Interviewer: The target is bacterial ribosomal protein S18-alanine N-acetyltransferase: MRRRHVAEVLPIEHASYPRPWTAGVFHSEIEMMRRGERHYLIARDGNEIVGYGGVMFVVDDAHVTNIAVAARRQRQGIATRLLAELAWDAIDHGCVALTLEVRVSNTGAQALYREFGFVPAGVRKRYYENVEDAIVMWCNDLALPEYRDRLRELCPEVDR

The starting minibinder is: GKEEIHEKYVKLFEQSLENVKDDISEEKRKEILDEFVKRAEEYLKEMKEKGVSDEEFEEGIKRIVKEFYFDKVIAALGRPPRA

A model of the two together, with the target as the first chain:
């Protein structure tokens, strides 16, 4: 993701989240990416941005900040590919684990994360808008050779 | 040495707090930092007394950084991660 992409990302952001990030927030995240502290990807179909996602790096762990796909493009494997790319980039960064928070009501995202080897590890009470709990999920297997085989099986289009 | 490793991770944690200055108040960031510095200094003293290797010390201080980040910083974000 670069600064020039933010205008196309904002409509997806506003449709995906009840408290959307502003353009200023995305610009701040992109600036931190230049320092190696963040990593954000876009998904394209031709010239159109159809999704995005990112991670924050904390020592040797990667924390998934967001994964969003345009509503009309959902259930087409775009989130799977975004997560696979982020996982490979975290491995290349030297990370040993991935972690995230996800809404308890978002059973589709939770199922996707289980396929990638995430397991529930806790709950943050009223984490979203002071009303909805988050499930904390961890994938601790990034450094294992077997995890690379799992990524290749889940998303063979992203072979590294 | 352990003192150089300790200084490295204190600076790393300070930078992590500065990166969220728009999400966490200066007062709250100072409180988190003071707690971390106290915990890291106690850990440095304890591990020097035990005579552990620099490698073992570094692994432990990495765990303290991650613990504070996930238990204190993430919990205090005004714009939480939304995977």
């Amino acid at each position: 993701m670069r600064r020039r992409h933010v205008a196309e990302v904002l409509p997806i952001e506003h449709a995906s989240y009840p408290r959307p990030w502003t353009a200023g927030v995305f610009h701040s995240e992109i600036e931190m990416m230049r320092r190696g502290e963040r990593h954000y990807l876009i998904a394209r179909d031709g010239n159109e941005i159809v999704g995005y996602g990112g991670v924050m790096f904390v020592v040797d762990d990667a924390h998934v900040t967001n994964i969003a796909v345009a509503a009309r493009r959902q259930r087409q494997g775009i989130a799977t590919r975004l997560l696979a790319e982020l996982a490979w980039d975290a491995i290349d960064h030297g990370c040993v684990a991935l972690t995230l928070e996800v809404r308890v009501s978002n059973t589709g995202a939770q199922a996707l994360y289980r396929e990638f080897g995430f397991v529930p590890a806790g709950v943050r009470k009223r984490y979203y808008e002071n009303v909805e709990d988050a499930i904390v999920m961890w994938c601790n297997d990034l450094a294992l050779p077997e995890y690379r085989d799992r990524l290749r099986e889940l998303c063979p289009e992203v072979d590294r | 040495g352990k003192e150089e490793i300790h200084e490295k991770y204190v600076k790393l944690f300070e930078q992590s707090l500065e990166n969220v200055k728009d999400d966490i108040s200066e007062e709250k960031r100072k409180e988190i930092l003071d707690e971390f510095v106290k915990r890291a200094e106690e850990y440095l003293k304890e591990m020097k007394e035990k005579g552990v290797s620099d490698e073992e010390f570094e692994e432990g201080i990495k765990r303290i950084v991650k613990e504070f980040y996930f238990d204190k910083v993430i919990a205090a974000l005004g714009r939480p991660p939304r995977a």

Every structure here, and every verdict on whether an edit strengthens, weakens or preserves binding, is computed rather than measured.

Is V to M at position 65 of the binder harmful or helpful to the complex?

Designer: Harmful, by prediction. In the binder's third helix, V65 rests against the target's V59, and methionine keeps that contact. A longer, more flexible chain may suit the spot less well than a compact, branched one. The starting design remains the baseline.

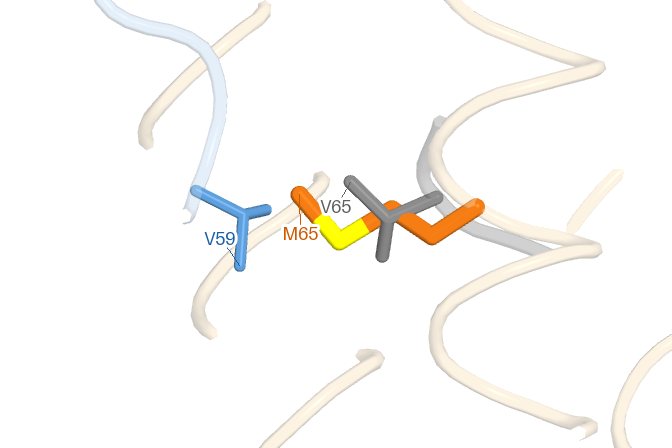
V to M at position 65 beside target V59, with the old side chain gray, the new one orange and target residues blue. Dashes in these pictures mark polar contacts in a single prediction; some don't hold up in repeat predictions, and the text doesn't count them.

Interviewer: Is the variant with R to W at position 82 expected to keep, gain or lose binding?

Designer: It is likely to lose binding. R82, in the binder's tail, forms a salt bridge with the target's E13, lies against Y17 and W21, and makes backbone hydrogen bonds with Y17 and T65. Tryptophan keeps only the Y17 contacts, and its neutral ring cannot replace the charge pair.

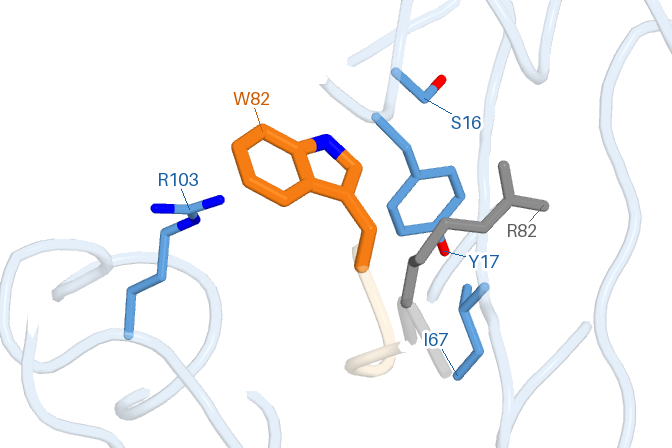
R to W at position 82, with target S16, Y17, I67 and R103.

Interviewer: Does K to H at position 66 damage the interface?

Designer: Yes, predicted binding suffers greatly. K66, in the third helix, touches the target's V59 and forms salt bridges with D60 and D61. With histidine, the binder cannot be placed reliably. Being shorter and mostly uncharged, histidine presumably fails to satisfy that acidic pair.

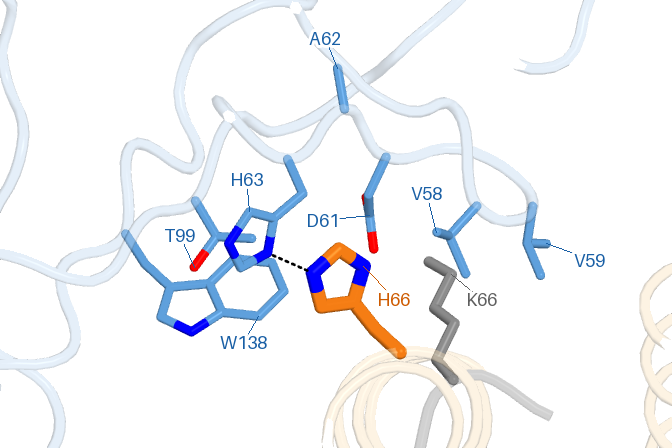
K to H at position 66, with target V58, V59, D61 and H63.

Interviewer: What happens when the binder carries K to Y at position 66 and R to M at position 82?

Designer: Binding is predicted to deteriorate sharply, and no dependable bound arrangement emerges. The edits remove the positive charges that pair with the target's D60, D61 and E13. That is a plausible cause, though this variant cannot divide the blame.

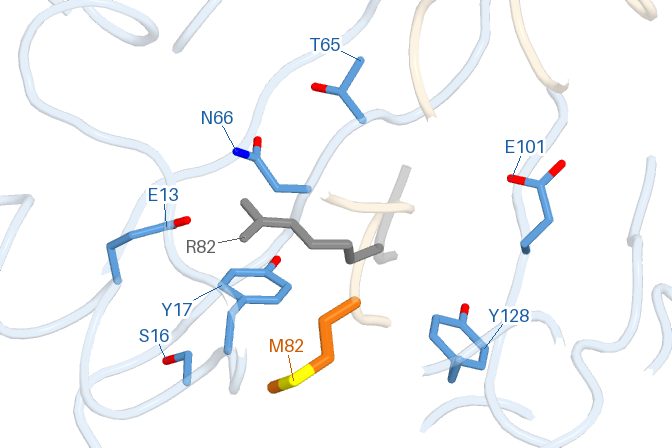
R to M at position 82, with target E13, Y17 and T65.

Interviewer: Does R to P at position 82 make this a better binder?

Designer: No, a worse one in the prediction. Proline nestles against the target's Y17, N66, I67 and A68, but the E13 salt bridge and the backbone bonds to Y17 and T65 vanish. It has neither a charge nor a backbone NH to donate, and its new contacts apparently do not compensate.

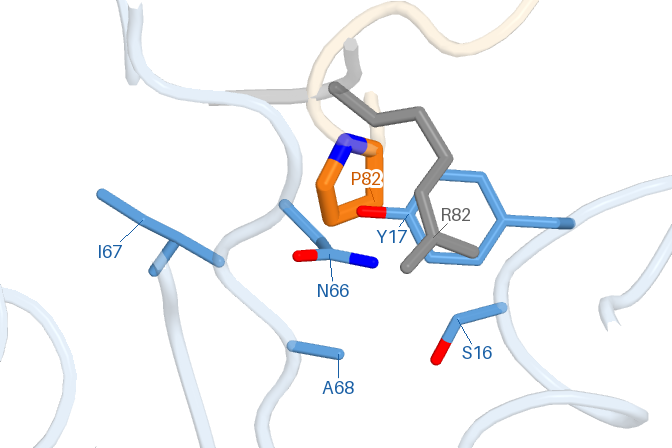
R to P at position 82, with target Y17, N66, I67 and A68.

Interviewer: Should the variant with A to L at position 83 bind worse than the baseline?

Designer: Yes, it is expected to bind worse. A83, the binder's last residue, tucks against the target's V64, L100 and Y113 and pairs backbone to backbone with E101. Leucine keeps only Y113 and reaches I67 instead, which suggests it is too large for alanine's niche.

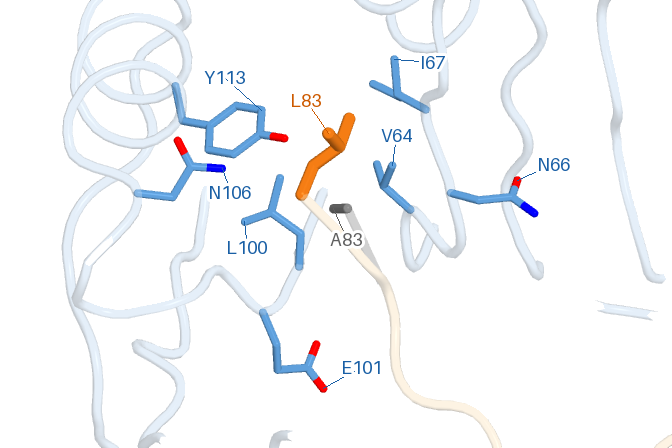
A to L at position 83, with target V64, I67, L100, E101 and Y113.

Interviewer: Is K to I at position 66 harmful or helpful?

Designer: Very harmful, as modelled, leaving no trustworthy placement of the binder. Isoleucine could offer hydrophobic contact to the target's V59, but no charge for D60 and D61. Together with histidine, it points to a need for lysine's charge and reach.

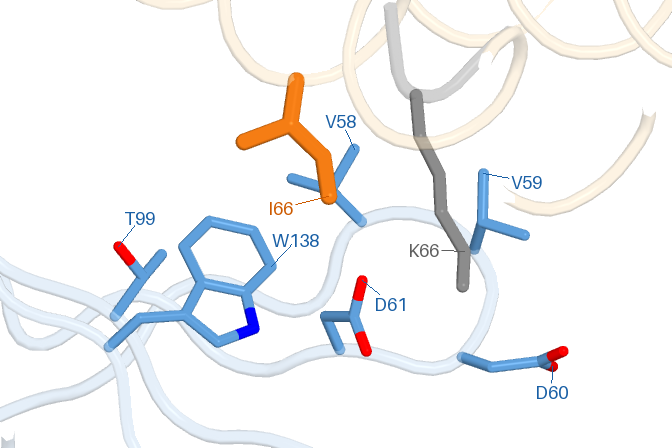
K to I at position 66, with target V59, D60 and D61.

Interviewer: With R to Y at position 82 and A to W at position 83, should the variant keep, gain or lose binding?

Designer: It is predicted to lose binding. Of arginine's contacts, tyrosine retains just the backbone bond to the target's Y17. Tryptophan leaves alanine's niche for the target's I67, A79 and L112, giving up the E101 bond. Either bulky ring could be unsettling the tail.

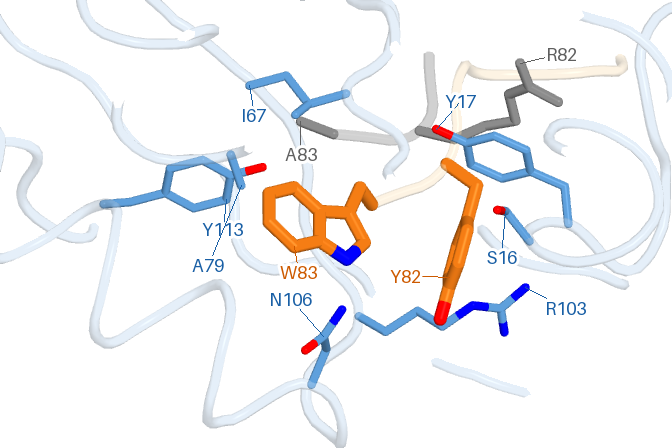
R to Y at position 82 and A to W at position 83, with target Y17, I67, A79 and Y113.

Interviewer: Does K to G at position 62 damage the interface?

Designer: Yes, computed binding suffers. K62 leans on the target's V59 from the third helix, whereas glycine hardly reaches it. The binder also loses backbone bonds to the target's Y127 and Y128, though its Y69 gains a hydrogen bond to H63. Glycine may both remove useful contact and loosen the helix.

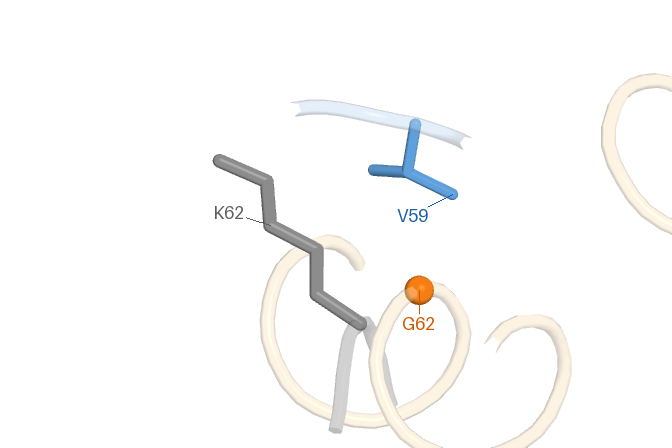
K to G at position 62, with target V59.

Interviewer: What happens with K to G at position 66 plus A to R at position 83?

Designer: Modelled binding deteriorates severely, and the binder's position becomes uncertain. Glycine cannot bridge to the target's D60 and D61, and arginine is probably too large for the niche by V64 and L100. Both ideas fit earlier variants, but neither is isolated here.

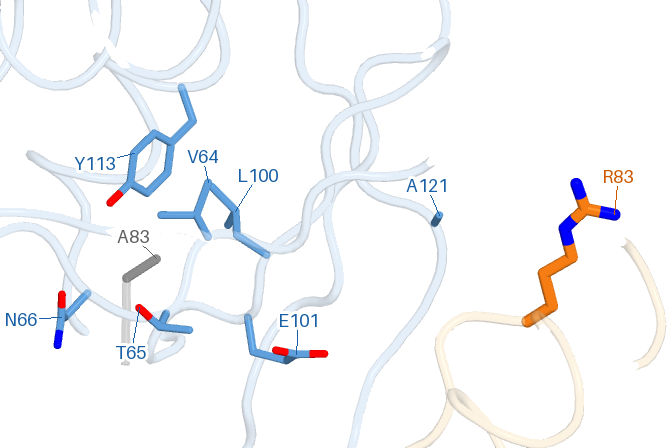
A to R at position 83, with target V64, L100, E101 and Y113.

Interviewer: Does R to Y at position 82, on its own, make a better binder?

Designer: No, it is predicted to make a worse one. Tyrosine lies along the target's S16, Y17 and P18, but drops the links to E13 and T65. The binder's neighbouring A83 also loses the target's V64, L100 and E101, so arginine may help hold the end of the tail in register.

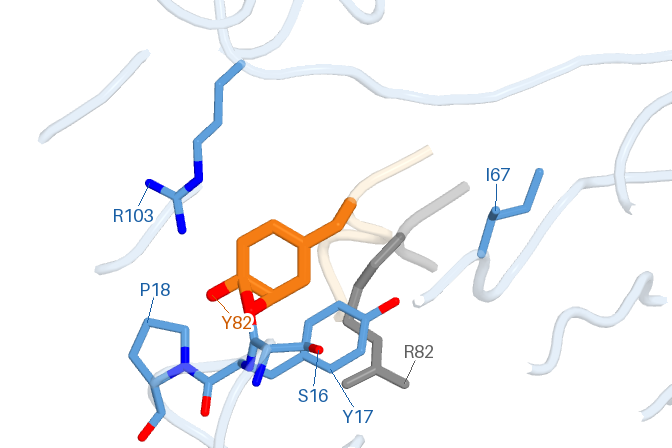
R to Y at position 82, with target S16, Y17 and P18.

Interviewer: Should the variant with F to E at position 70 and A to I at position 83 bind worse than the baseline?

Designer: Yes, far worse by prediction, with no credible complex to inspect. In the baseline, the third helix's F70 sits against the target's H63, T99 and W138. Glutamate would put a charge on that largely aromatic patch, while isoleucine may crowd the tail's niche. Their shares are unknown.

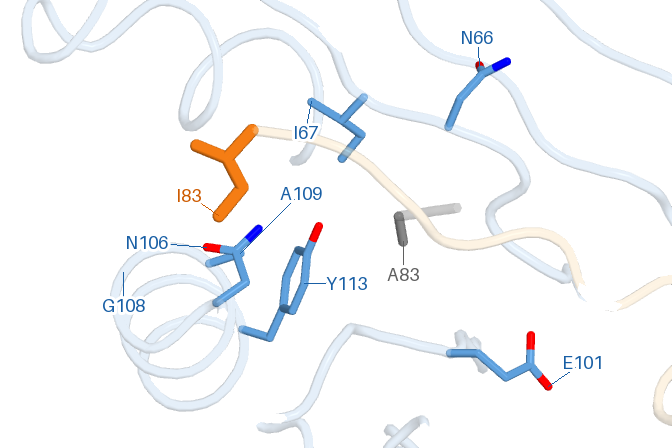
A to I at position 83, with target I67, E101 and Y113.

Interviewer: Is V to A at position 20 harmful or helpful?

Designer: Helpful, and the predicted gain is large. V20, in the first helix, only grazes the target's R38, and alanine only grazes M32, so its own contacts do not explain this. Nearby, binder S16 gains a hydrogen bond to target E37, and binder N19 trades contact with M32 for a backbone bond to R35. The smaller side chain may let the helix settle differently, although binder F70 loses its W138 contact and R124 bond. This variant becomes the baseline.

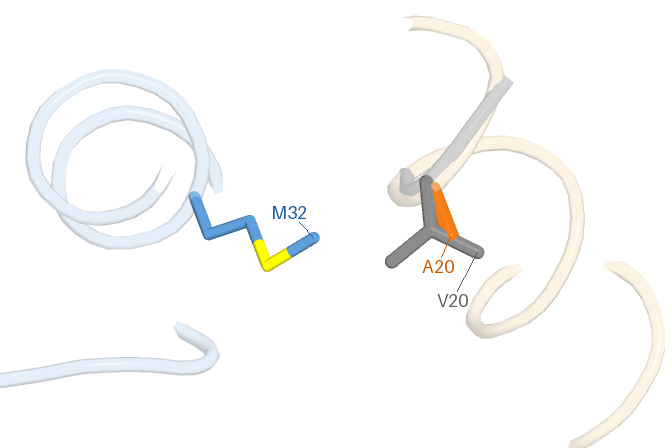
V to A at position 20, with target M32.

Interviewer: With K to L at position 21 and P to S at position 81, is the variant expected to keep, gain or lose binding?

Designer: It is expected to lose a great deal. In the loop after the first helix, leucine removes a positive charge near the target's R35 and meets W21 and E29. In the tail, P81 lies against the target's Y127 and Y128, while serine hydrogen bonds to those and to H63 and E101. Yet the binder shifts, and its S16 and N19 lose their newly gained bonds. That may outweigh the additions, and either edit could be responsible.

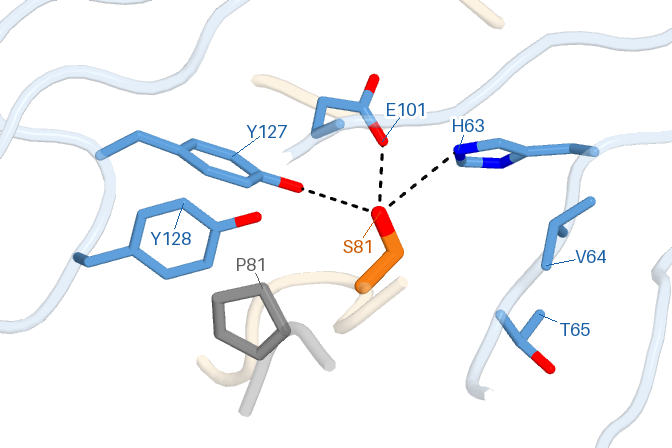
P to S at position 81, with target H63, T65, E101, Y127 and Y128.

Interviewer: Do D to S at position 23 and Y to M at position 69 damage the interface?

Designer: Yes, predicted binding suffers heavily. The binder's loop residue D23 hydrogen bonds to the target's S28, while serine finds no lasting partner. Y69, in the third helix, touches the target's V58 and hydrogen bonds to R38. Methionine touches M56 and V58 but has no hydroxyl for that bond. Either lost bond may matter.

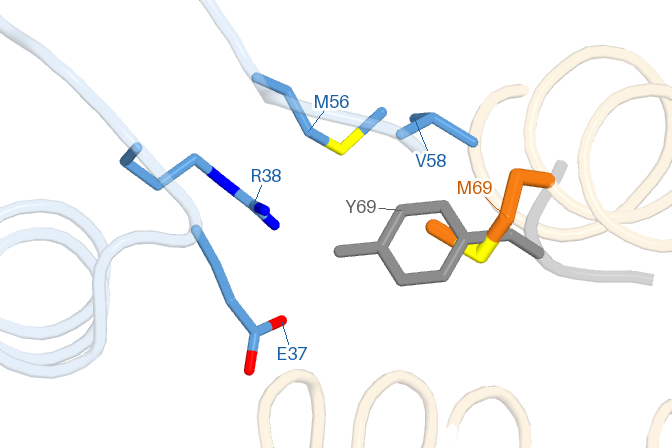
Y to M at position 69, with target E37, R38, M56 and V58.

Interviewer: What happens when the binder carries V to I at position 65 and P to Y at position 80?

Designer: Binding is predicted to improve. Isoleucine keeps the contact with the target's V59, adding a carbon while preserving valine's branching. In the tail, P80 contacts the target's R19 and W21, whereas tyrosine lies against Y127, and binder P81 gains contact with M56. Fuller hydrophobic contact or the aromatic pairing could be the reason. Both edits join the baseline.

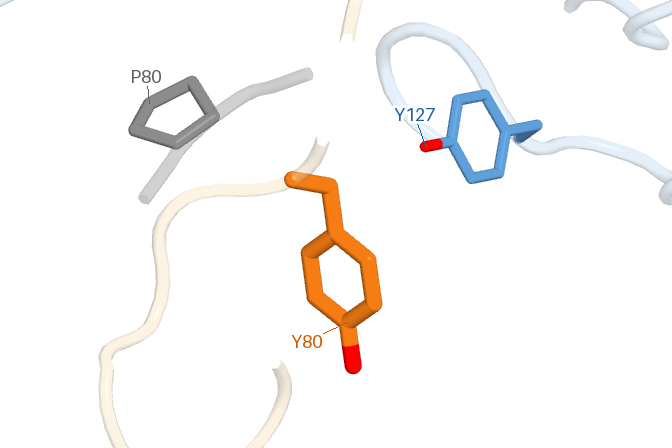
P to Y at position 80, with target Y127.

Interviewer: Does Y to R at position 69 make this a better binder?

Designer: No, a much worse one, as computed. Arginine keeps the contact with the target's V58 and gains a salt bridge to E37, but replaces the hydrogen bond to R38 with a like charge beside it. Binder Y80 also leaves the target's Y127. Repulsion may contribute, and the R38 bond is missing here just as it is with methionine.

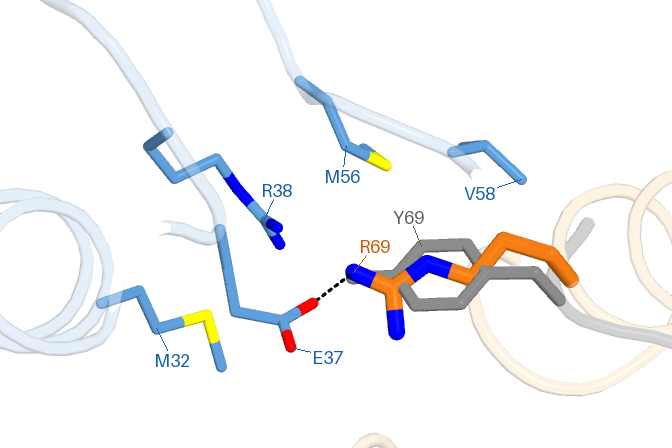
Y to R at position 69, with target E37, R38 and V58.

Interviewer: Should the variant with I to L at position 65 bind worse than the baseline?

Designer: No, it is predicted to bind about the same. Leucine still meets the target's V59, although binder K66 no longer does. These equally sized hydrophobic side chains seem interchangeable here, and the baseline keeps isoleucine.

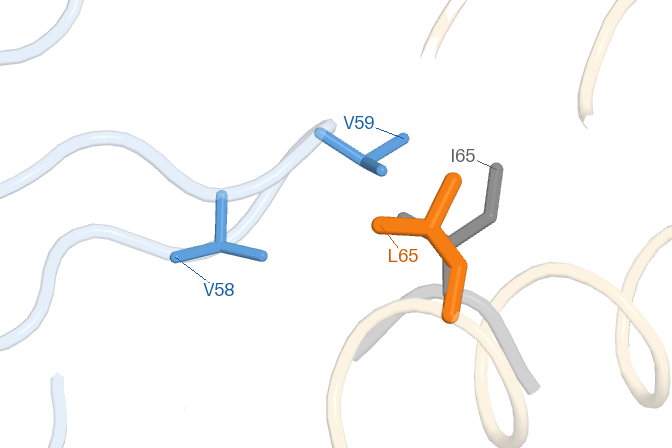
I to L at position 65, with target V58 and V59.

Interviewer: Which design comes out best overall?

Designer: The one with V to A at position 20, V to I at position 65 and P to Y at position 80. It is predicted to bind far better than the start, with a confidently modelled interface.

Its sequence is: GKEEIHEKYVKLFEQSLENAKDDISEEKRKEILDEFVKRAEEYLKEMKEKGVSDEEFEEGIKRIIKEFYFDKVIAALGRYPRA

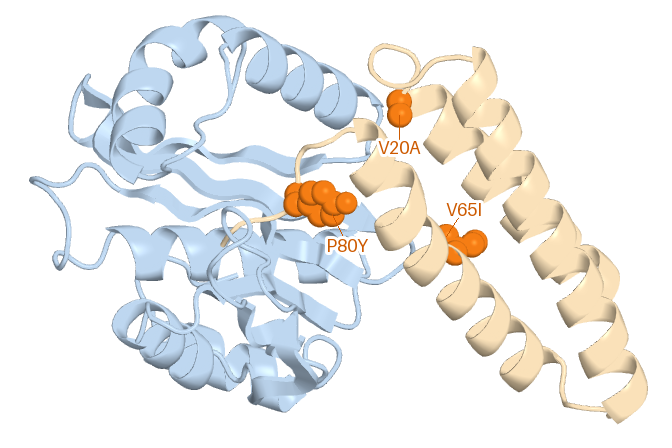
The final complex, with the target pale blue, the binder pale orange and side chains that differ from the start as orange spheres.

Interviewer: What does this target want from a binder?

Designer: The predictions favor long, positive side chains at two binder positions: K66 for the target's D60 and D61, and R82 for its E13. Every variant replacing either fares worse, especially at position 66.

Along the third helix, they favor K62 and a branched hydrophobic residue at position 65 against the target's V59, and Y69 to bond with its R38. F70 against the target's H63 and D23 bonding to its S28 look worth keeping, though each is changed only in a paired edit. In the first helix, a small alanine at position 20 is favored, with S16 and N19 engaging the target's E37 and R35. In the tail, Y80 by the target's Y127 is favored in company with I65, and position 83 is best left small.

They disfavor glycine at position 62, methionine at 65, positive charge at 69 and bulk at 83, and they warn against gaining new contacts at the cost of the tail's salt bridge and its backbone bonds to the target's T65 and E101.